# Mutating a nanobody at the surface of an acylphosphatase

The surface covered by this nanobody lies mostly on the β-strands of an acylphosphatase from Eubacteriales and spills onto the neighbouring loops. It mixes aromatic and aliphatic side chains with charged ones, many of them acidic.

Target sequence: MVIRKHYYVDGRVQGVGFRYRAYYVAQNYGLTGYAINLDDGRVELEVQGEQALVDSFLDKVEEGHFIRIDSFEARSMPVNPDDNQFYID

Starting nanobody: EVQLVESGGGLVQPGGSLRLSCAASGGTGRLKRVGWFRQAPGKEREFVAAILWIVRRTAYADSVKGRFTISADNSKNTAYLQMNSLKPEDTAVYYCAKIKTETSYDWGQGTLVTVSS

Here is the predicted structure of the unmutated complex.
């Protein structure tokens, strides 16, 4: 089942390769969406794809050596069938 | 802190068109999420349009859908609002904003748009 989630992620998530790690995981899992840094130090991301892979996404990103997720907020989003890439800024 | 300068406001007849510009300077990186808001005399500032440039996602207030178009030129760090089929009720000071978080904005100084015969 394809799902889409929106996250705000807080912690040691900027300047530590978070968005690049997210891109890498998304490519390996075939997920689409985006990751951007917010001015308050959080990362905003959306991730879309197969439910089990989406649900494991943040755990896999946190395997990055300097990345630590302290908290996150999650929200379900409508699937966008035209979405075909994972963008980072 | 980024500085935002709106331009393109003026006097126009009903049915006319204007293109507003929002140029950003003084900050690092590109504008990621930009919005246009407007405030008519005696009214609260209201949302008009927004764009998340990286995925080109747009949103519009119902009152402007089909008439206004938001866009961005990443090479110029500039966002635009094309306003067509203007009506007297569109008369307002138009502000652009860098949307930094869901609750935090950097505002421009505003540009006046007057739609009148």
């Amino acid at each position: 089942m394809v799902i889409r989630k929106h996250y705000y992620v807080d912690g040691r998530v900027q300047g530590v390769g978070f968005r690049y790690r997210a891109y890498y995981v998304a490519q390996n899992y075939g997920l689409t969406g985006y990751a951007i840094n917010l001015d308050d130090g959080r990362v905003e991301l959306e991730v879309q794809g197969e439910q089990a892979l989406v649900d494991s996404f943040l755990d896999k990103v946190e395997e990055g050596h300097f990345i630590r997720i302290d908290s996150f907020e999650a929200r379900s989003m409508p699937v966008n069938p035209d979405d075909n890439q994972f963008y980072i800024d | 802190e980024v500085q935002l300068v709106e331009s393109g406001g003026g006097l126009v007849q009903p049915g006319g068109s204007l293109r507003l510009s929002c140029a950003a300077s003084g900050g690092t990186g590109r504008l990621k999420r930009v919005g246009w808001f407007r405030q008519a005399p005696g009214k609260e500032r209201e949302f008009v349009a927004a764009i998340l440039w990286i995925v080109r996602r747009t949103a519009y207030a119902d009152s402007v859908k089909g008439r206004f178009t938001i866009s961005a030129d990443n090479s110029k760090n500039t966002a635009y609002l094309q306003m067509n089929s203007l009506k007297p009720e569109d008369t307002a000071v138009y502000y652009c904003a860098k949307i930094k978080t869901e609750t935090s904005y950097d505002w421009g100084q505003g540009t006046l748009v007057t739609v009148s015969s």

Residues are numbered sequentially along each chain, not by an antibody scheme. Every structure here, and every gain, loss or tie, is a computed estimate rather than a measurement.

At the start, the nanobody's CDR1 loop reaches target residues Asn37, Glu44 and Asp89. CDR2 lies over the target's Tyr34, Ile36 and Tyr87 and extends to Glu46, while CDR3 meets its Tyr8, Asp39, Asp40 and Arg42. Each variant is made from the best design so far and compared with it.

## 1. Arg57→Lys and Thr101→Ser

With Arg57→Lys in CDR2 and Thr101→Ser in CDR3, the modelled interaction gets much weaker. In the starting nanobody, Arg57 forms a salt bridge with the target's Glu46, and Thr101 rests against its Asp40.

Both mutations are conservative: lysine keeps the charge, and serine keeps the hydroxyl while giving up a methyl group. Yet the variant cannot be placed reliably on the target, and this result alone cannot separate their effects. Neither is kept.

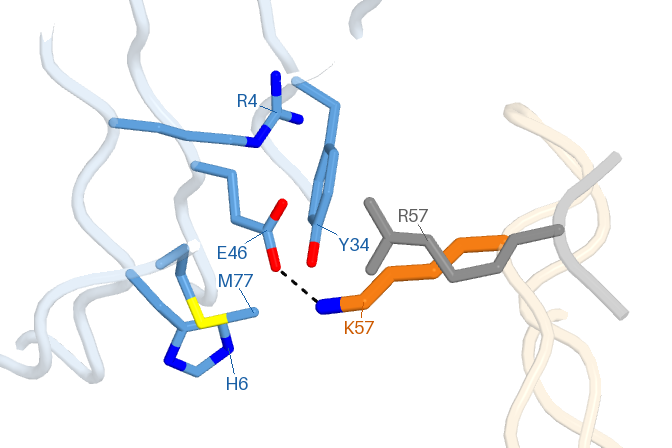
Arg57→Lys near Arg4, Tyr34 and Glu46, with the old side chain gray, the new one orange and the target's residues blue. Dashes in these pictures mark polar contacts in a single prediction; the text goes by what most predictions agree on, which may be fewer bonds.

## 2. Arg33→Ser and Arg57→Tyr

Pairing Arg33→Ser in CDR1 with Arg57→Tyr in CDR2 weakens the modelled interaction sharply. These arginines form salt bridges with the target's Glu44 and Glu46 respectively.

Serine and tyrosine can make hydrogen bonds, but neither offers a positive charge to a carboxylate. Lost charge pairing is a plausible cause, though the variant has no dependable binding geometry and either mutation could dominate. Both arginines stay.

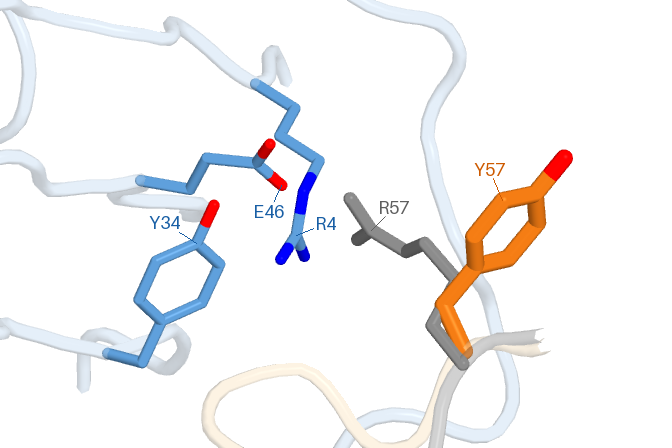
Arg57→Tyr, overlaid on the earlier design's pose, with target residues Arg4, Tyr34 and Glu46.

## 3. Arg57→Lys

Arg57→Lys on its own leaves the modelled interaction essentially unchanged. Lysine preserves the salt bridge to the target's Glu46 and avoids arginine's close approach to the like-charged Arg4. Elsewhere, the nanobody's Lys32 loses its packing against target Asp89, and its Glu102 comes near the negative charge of target Glu73.

Position 57 evidently accepts either basic residue. By inference, the loss in variant 1 comes from Thr101→Ser or from the combination. The starting nanobody remains the best design so far.

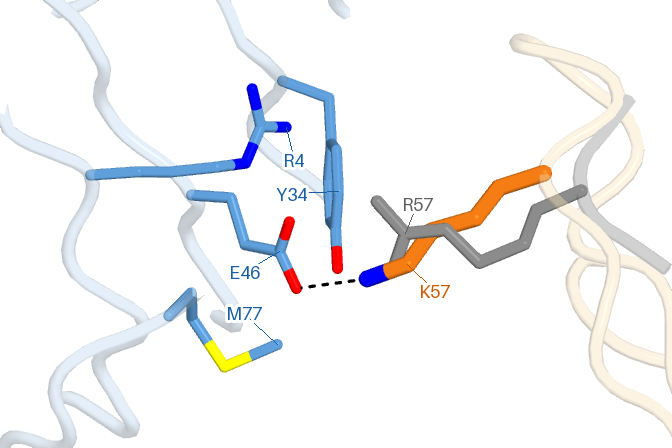
Arg57→Lys among target residues Arg4, Tyr34, Glu46 and Met77.

## 4. Arg57→Leu

The modelled interaction gets weaker with Arg57→Leu. Leucine removes the potential repulsion from the target's Arg4, but it also gives up the pairing with Glu46, and its actual contacts are uncertain.

Since lysine is tolerated and leucine is not, the positive charge seems worth more than it costs. Arg57 is retained.

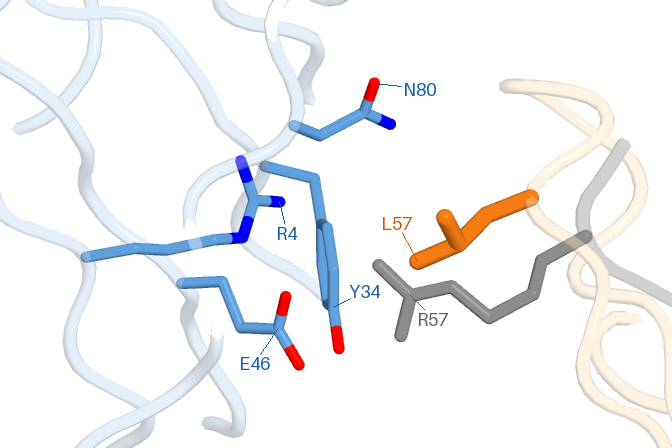
Arg57→Leu with the target's Arg4, Tyr34 and Glu46.

## 5. Lys100→Asp

Reversing a CDR3 charge with Lys100→Asp makes the modelled interaction far weaker. Lys100 lies against the target's Asp39, in an acidic loop that also holds Asp40.

The variant finds no convincing position on the target. Aspartate is much shorter than lysine and would bring another carboxylate to this loop, so lost packing and repulsion could both contribute. The mutation is discarded.

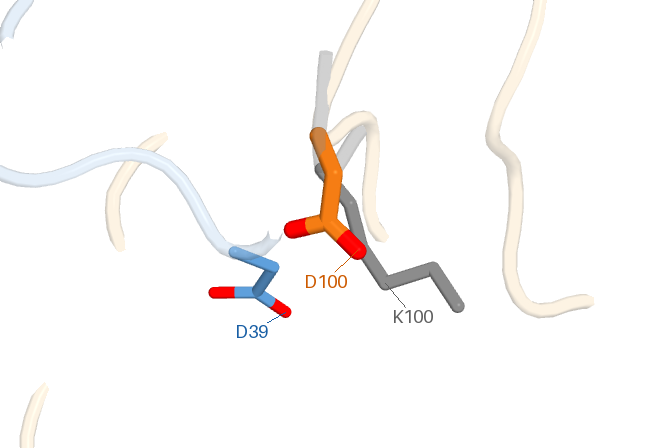
Lys100→Asp beside target Asp39, superimposed on the earlier design's pose.

## 6. Glu102→Val

Glu102→Val, also in CDR3, leaves the modelled interaction much weaker. The glutamate touches the ring of the target's Tyr8 and forms a salt bridge with its Arg42.

Valine is short, branched and uncharged, so it cannot pair with the arginine and may not reach the tyrosine. This is an inference, because the new complex is too uncertain to interpret. Glu102 stays.

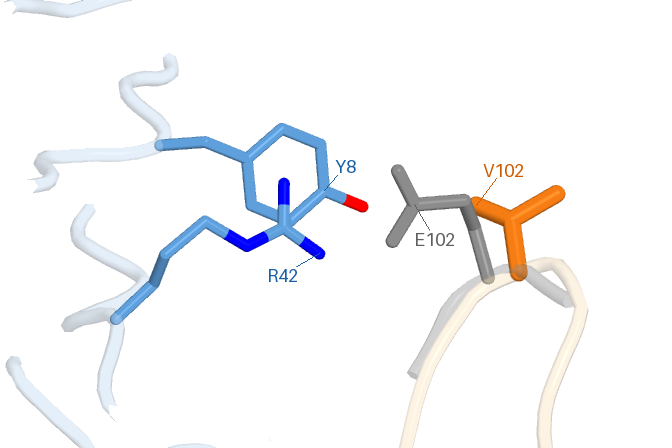
Glu102→Val with target residues Tyr8 and Arg42, drawn on the earlier design's pose.

## 7. Trp53→Ile

With Trp53→Ile in CDR2, the modelled interaction gets stronger. Neither the tryptophan nor the isoleucine makes a persistent contact with the target, so direct contacts do not explain the gain.

Position 53 sits between the nanobody's Leu52 and Ile54, which do touch the target, and a smaller side chain might let the loop settle better. That remains a guess. The Ile53 variant becomes the best design so far.

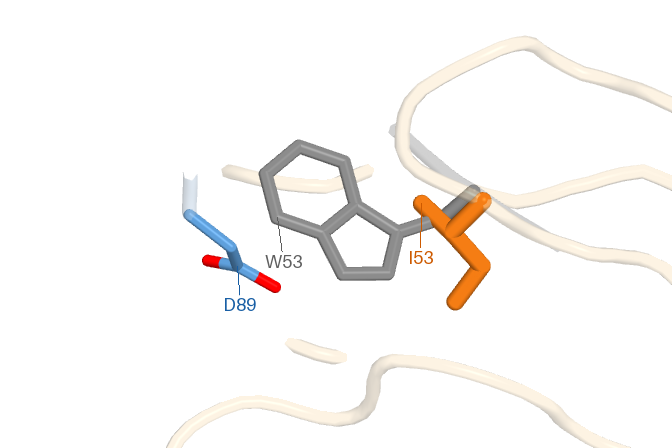
Trp53→Ile, shown with the target's Asp89.

## 8. Lys32→Arg and Glu102→Phe

Combining Lys32→Arg in CDR1 with Glu102→Phe in CDR3 greatly weakens the modelled interaction. Beforehand, Lys32 hydrogen-bonds to the backbone of target Asn37 and leans on Asp89. Glu102 still engages the target's Tyr8 and Arg42, although it now lies near the like-charged Asp40.

No trustworthy arrangement emerges for the variant. Phenylalanine could in principle stack with Tyr8, but like valine it cannot form a salt bridge. That fits variant 6, without ruling out harm from Arg32. Both mutations are dropped.

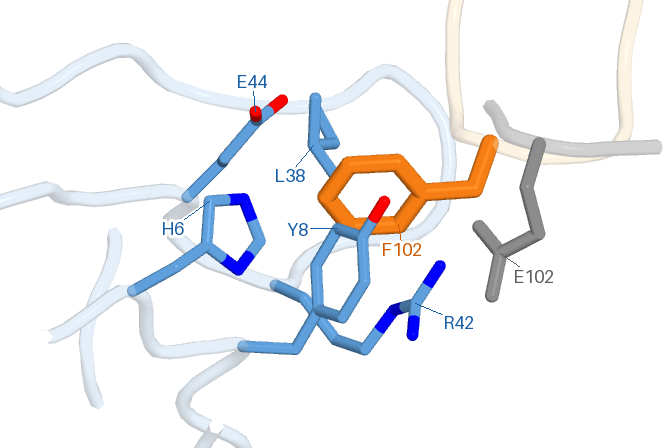
Glu102→Phe, placed on the earlier design's pose, near target residues Tyr8, Leu38 and Arg42.

## 9. Lys100→Leu and Thr101→Ser

The modelled interaction becomes far weaker when Lys100→Leu and Thr101→Ser are made together. These CDR3 neighbours sit against the target's Asp39 and Asp40 respectively, and the variant's placement is unresolved.

Leucine offers hydrocarbon but no charge to complement the acidic loop, while serine offers less surface than threonine. Each position has appeared in an earlier weakened variant, so either could be responsible. Lys100 and Thr101 remain.

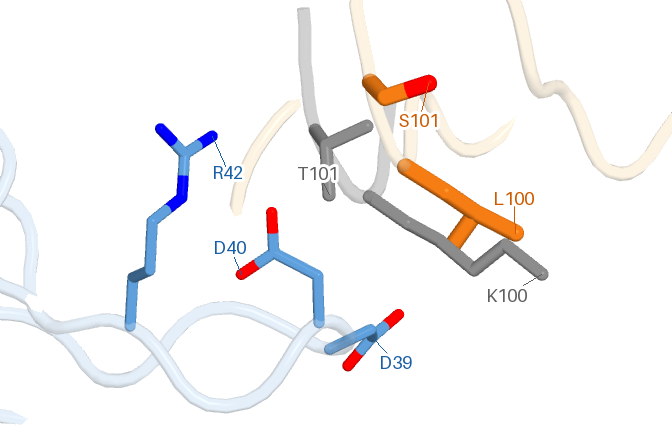
Lys100→Leu and Thr101→Ser with the target's Asp39, Asp40 and Arg42.

## 10. Lys32→Tyr and Ile54→Val

Lys32→Tyr in CDR1, together with Ile54→Val in CDR2, strengthens the modelled interaction. Where lysine reached the target's Asp89 and the backbone of Asn37, tyrosine lies across Ile36, Leu38 and Asp39 and hydrogen-bonds to the backbone of Asp39. An aromatic ring with a polar tip is well suited to hydrophobic side chains bordered by exposed backbone.

Val54 touches the same target residues as Ile54 did: Tyr34, Ile36, Tyr87, Ile88 and Asp89. The contacts therefore point toward position 32, but this variant cannot divide the credit. Both mutations join Ile53 in the best design so far.

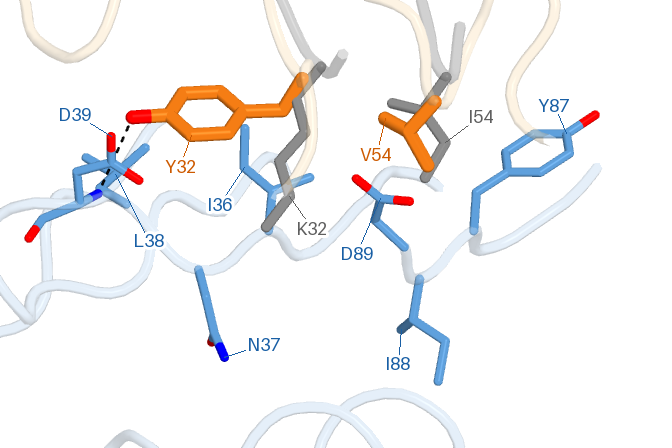
Lys32→Tyr and Ile54→Val with target residues Ile36, Leu38, Asp39, Tyr87 and Asp89.

## 11. Arg33→Phe

Arg33→Phe makes the modelled interaction much weaker. It removes CDR1's salt bridge to the target's Glu44, and the nanobody no longer takes up a well-defined position.

An aromatic ring is welcome at position 32, but here it would face a carboxylate with no charge to offer. Along with variant 2, this suggests that position 33 needs its positive charge. Arg33 is kept.

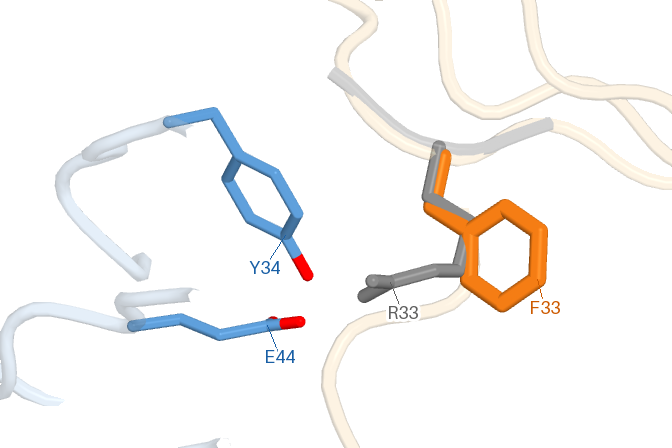
Arg33→Phe overlaid on the earlier design's pose, with the target's Tyr34 and Glu44.

## 12. Leu52→Pro

A large weakening of the modelled interaction follows Leu52→Pro. Leucine makes hydrophobic contact with the target's Tyr34, whereas proline's contacts cannot be established.

Proline has less reach, lacks a backbone amide hydrogen and restricts backbone angles. It may therefore both lose the contact and distort CDR2. Leu52 stays.

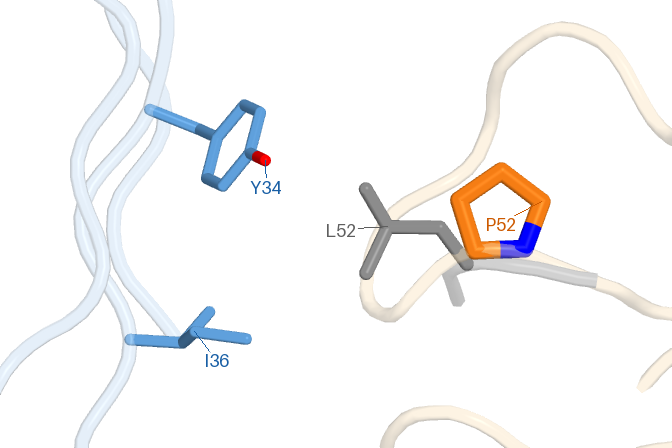
Leu52→Pro near target residues Tyr34 and Ile36, superimposed on the earlier design's pose.

## 13. Val55→Phe

With Val55→Phe in CDR2, the modelled interaction is far weaker. Valine nestles against the target's Tyr34 and Tyr87, while the phenylalanine variant yields no reliable complex.

Two tyrosines might seem to invite another aromatic residue, but a large, rigid ring needs room. Crowding is a reasonable inference, and the mutation is not carried forward.

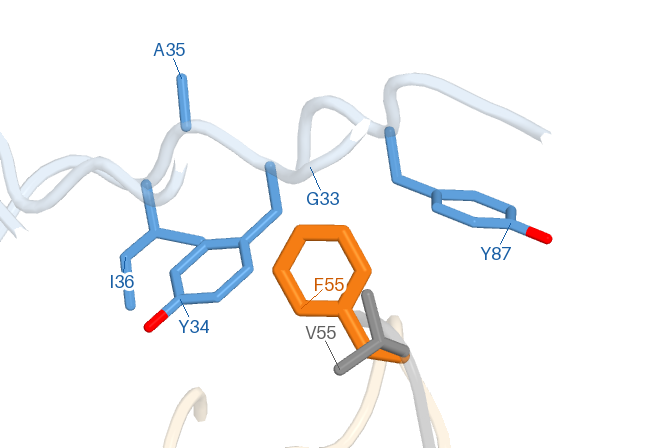
Val55→Phe on the earlier design's pose, with the target's Gly33, Tyr34, Ile36 and Tyr87.

## 14. Val55→Ile

The modelled interaction gets stronger with Val55→Ile. Isoleucine keeps the same target partners as valine, Tyr34 and Tyr87.

It also preserves valine's β-branched shape while adding a single carbon. It probably fills the space a little more completely, without the bulk of phenylalanine. Ile55 enters the best design so far.

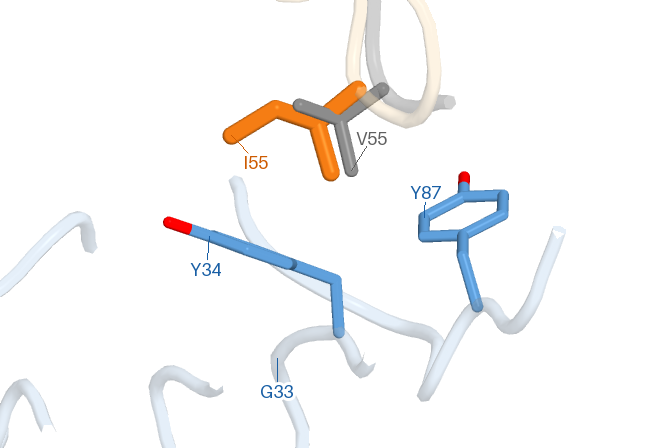
Val55→Ile with target residues Gly33, Tyr34 and Tyr87.

## 15. Tyr32→Lys

Tyr32→Lys, which restores the starting residue, weakens the modelled interaction. Lysine still touches the target's Ile36 and recovers the hydrogen bond to the Asn37 backbone. It gives up tyrosine's packing with Leu38 and Asp39, along with the hydrogen bond to the Asp39 backbone.

Because Val54 is unchanged, this variant isolates position 32 and shows that tyrosine contributes in its own right, probably through its broader contact. The separate effect of Val54 remains unknown. Tyr32 is retained.

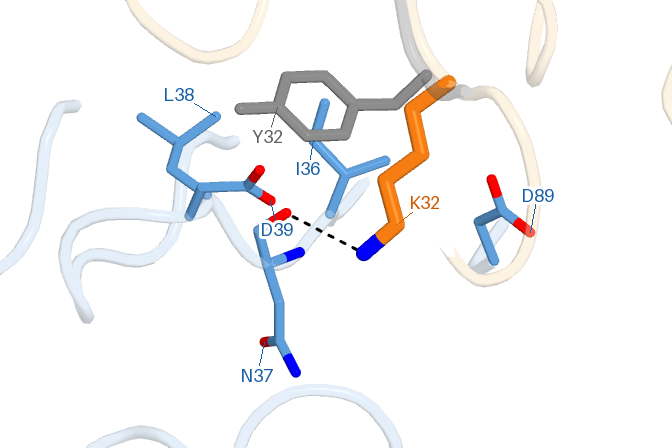
Tyr32→Lys with the target's Ile36, Asn37, Leu38 and Asp39.

## 16. Ile55→Gln

Ile55→Gln leaves the modelled interaction much weaker. Isoleucine fits against the target's Tyr34 and Tyr87, but with glutamine the binding arrangement becomes uncertain.

Glutamine is flexible and ends in a polar amide, which is costly to bury without hydrogen-bond partners. Taken together, the residues tried here suggest a preference for a compact, branched, nonpolar side chain. Ile55 stays.

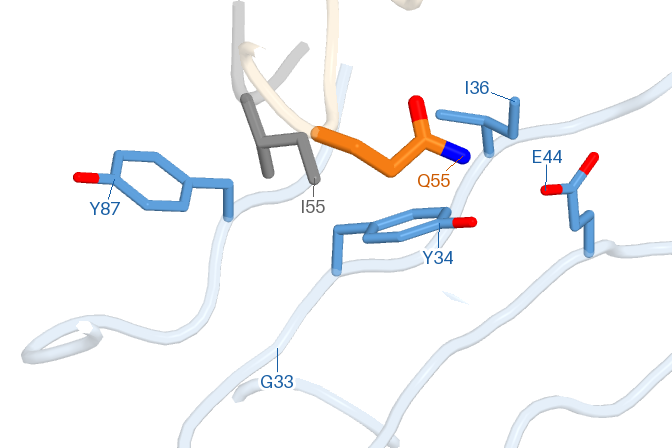
Ile55→Gln laid over the earlier design's pose, with target residues Tyr34, Ile36 and Tyr87.

## The resulting design and the target's preferences

The best design overall is variant 14, carrying Lys32→Tyr, Trp53→Ile, Ile54→Val and Val55→Ile. Its modelled interaction is much stronger than that of the starting nanobody, although confidence in the predicted interface is only moderate.

Final nanobody: EVQLVESGGGLVQPGGSLRLSCAASGGTGRLYRVGWFRQAPGKEREFVAAILIVIRRTAYADSVKGRFTISADNSKNTAYLQMNSLKPEDTAVYYCAKIKTETSYDWGQGTLVTVSS

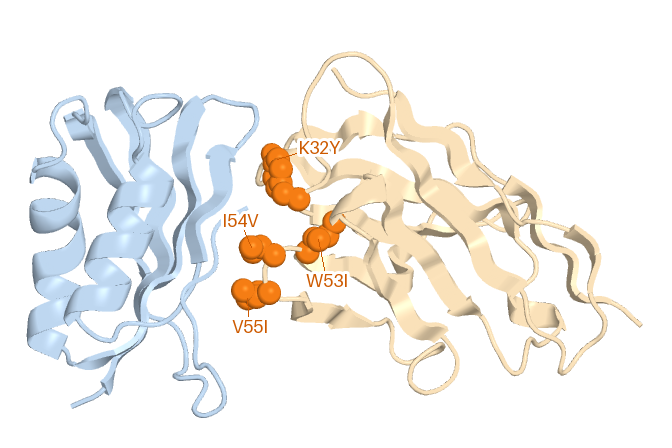
The whole final complex, with the target pale blue, the nanobody pale orange and the side chains that differ from the start as orange spheres.

The predictions favor aliphatic side chains in CDR2 over the target's Tyr34, Ile36 and Tyr87: leucine at nanobody position 52, valine or isoleucine at 54, and isoleucine at 55. They also prefer isoleucine to tryptophan at 53, for reasons the contacts leave open. At 32 they favor tyrosine, which covers the target's Ile36 and Leu38 and bonds to the backbone of Asp39.

Around this patch, they favor matched charges: Arg33 for target Glu44, arginine or lysine at 57 for target Glu46, and Glu102 for target Arg42. The nanobody's Lys100 and Thr101 are best left against the target's Asp39 and Asp40, though the evidence for threonine comes only from paired mutations. Its Lys98 also pairs with Asp39 but is never varied. The nanobody's Glu102 and Asp106 remain near like charges on the target's Glu73 and Asp39 respectively, and any benefit from relieving just that repulsion is unproven.

The changes the predictions disfavor are uncharged replacements at 33, 57 or 102, an acidic residue at 100, proline at 52, and a bulky ring or polar amide at 55.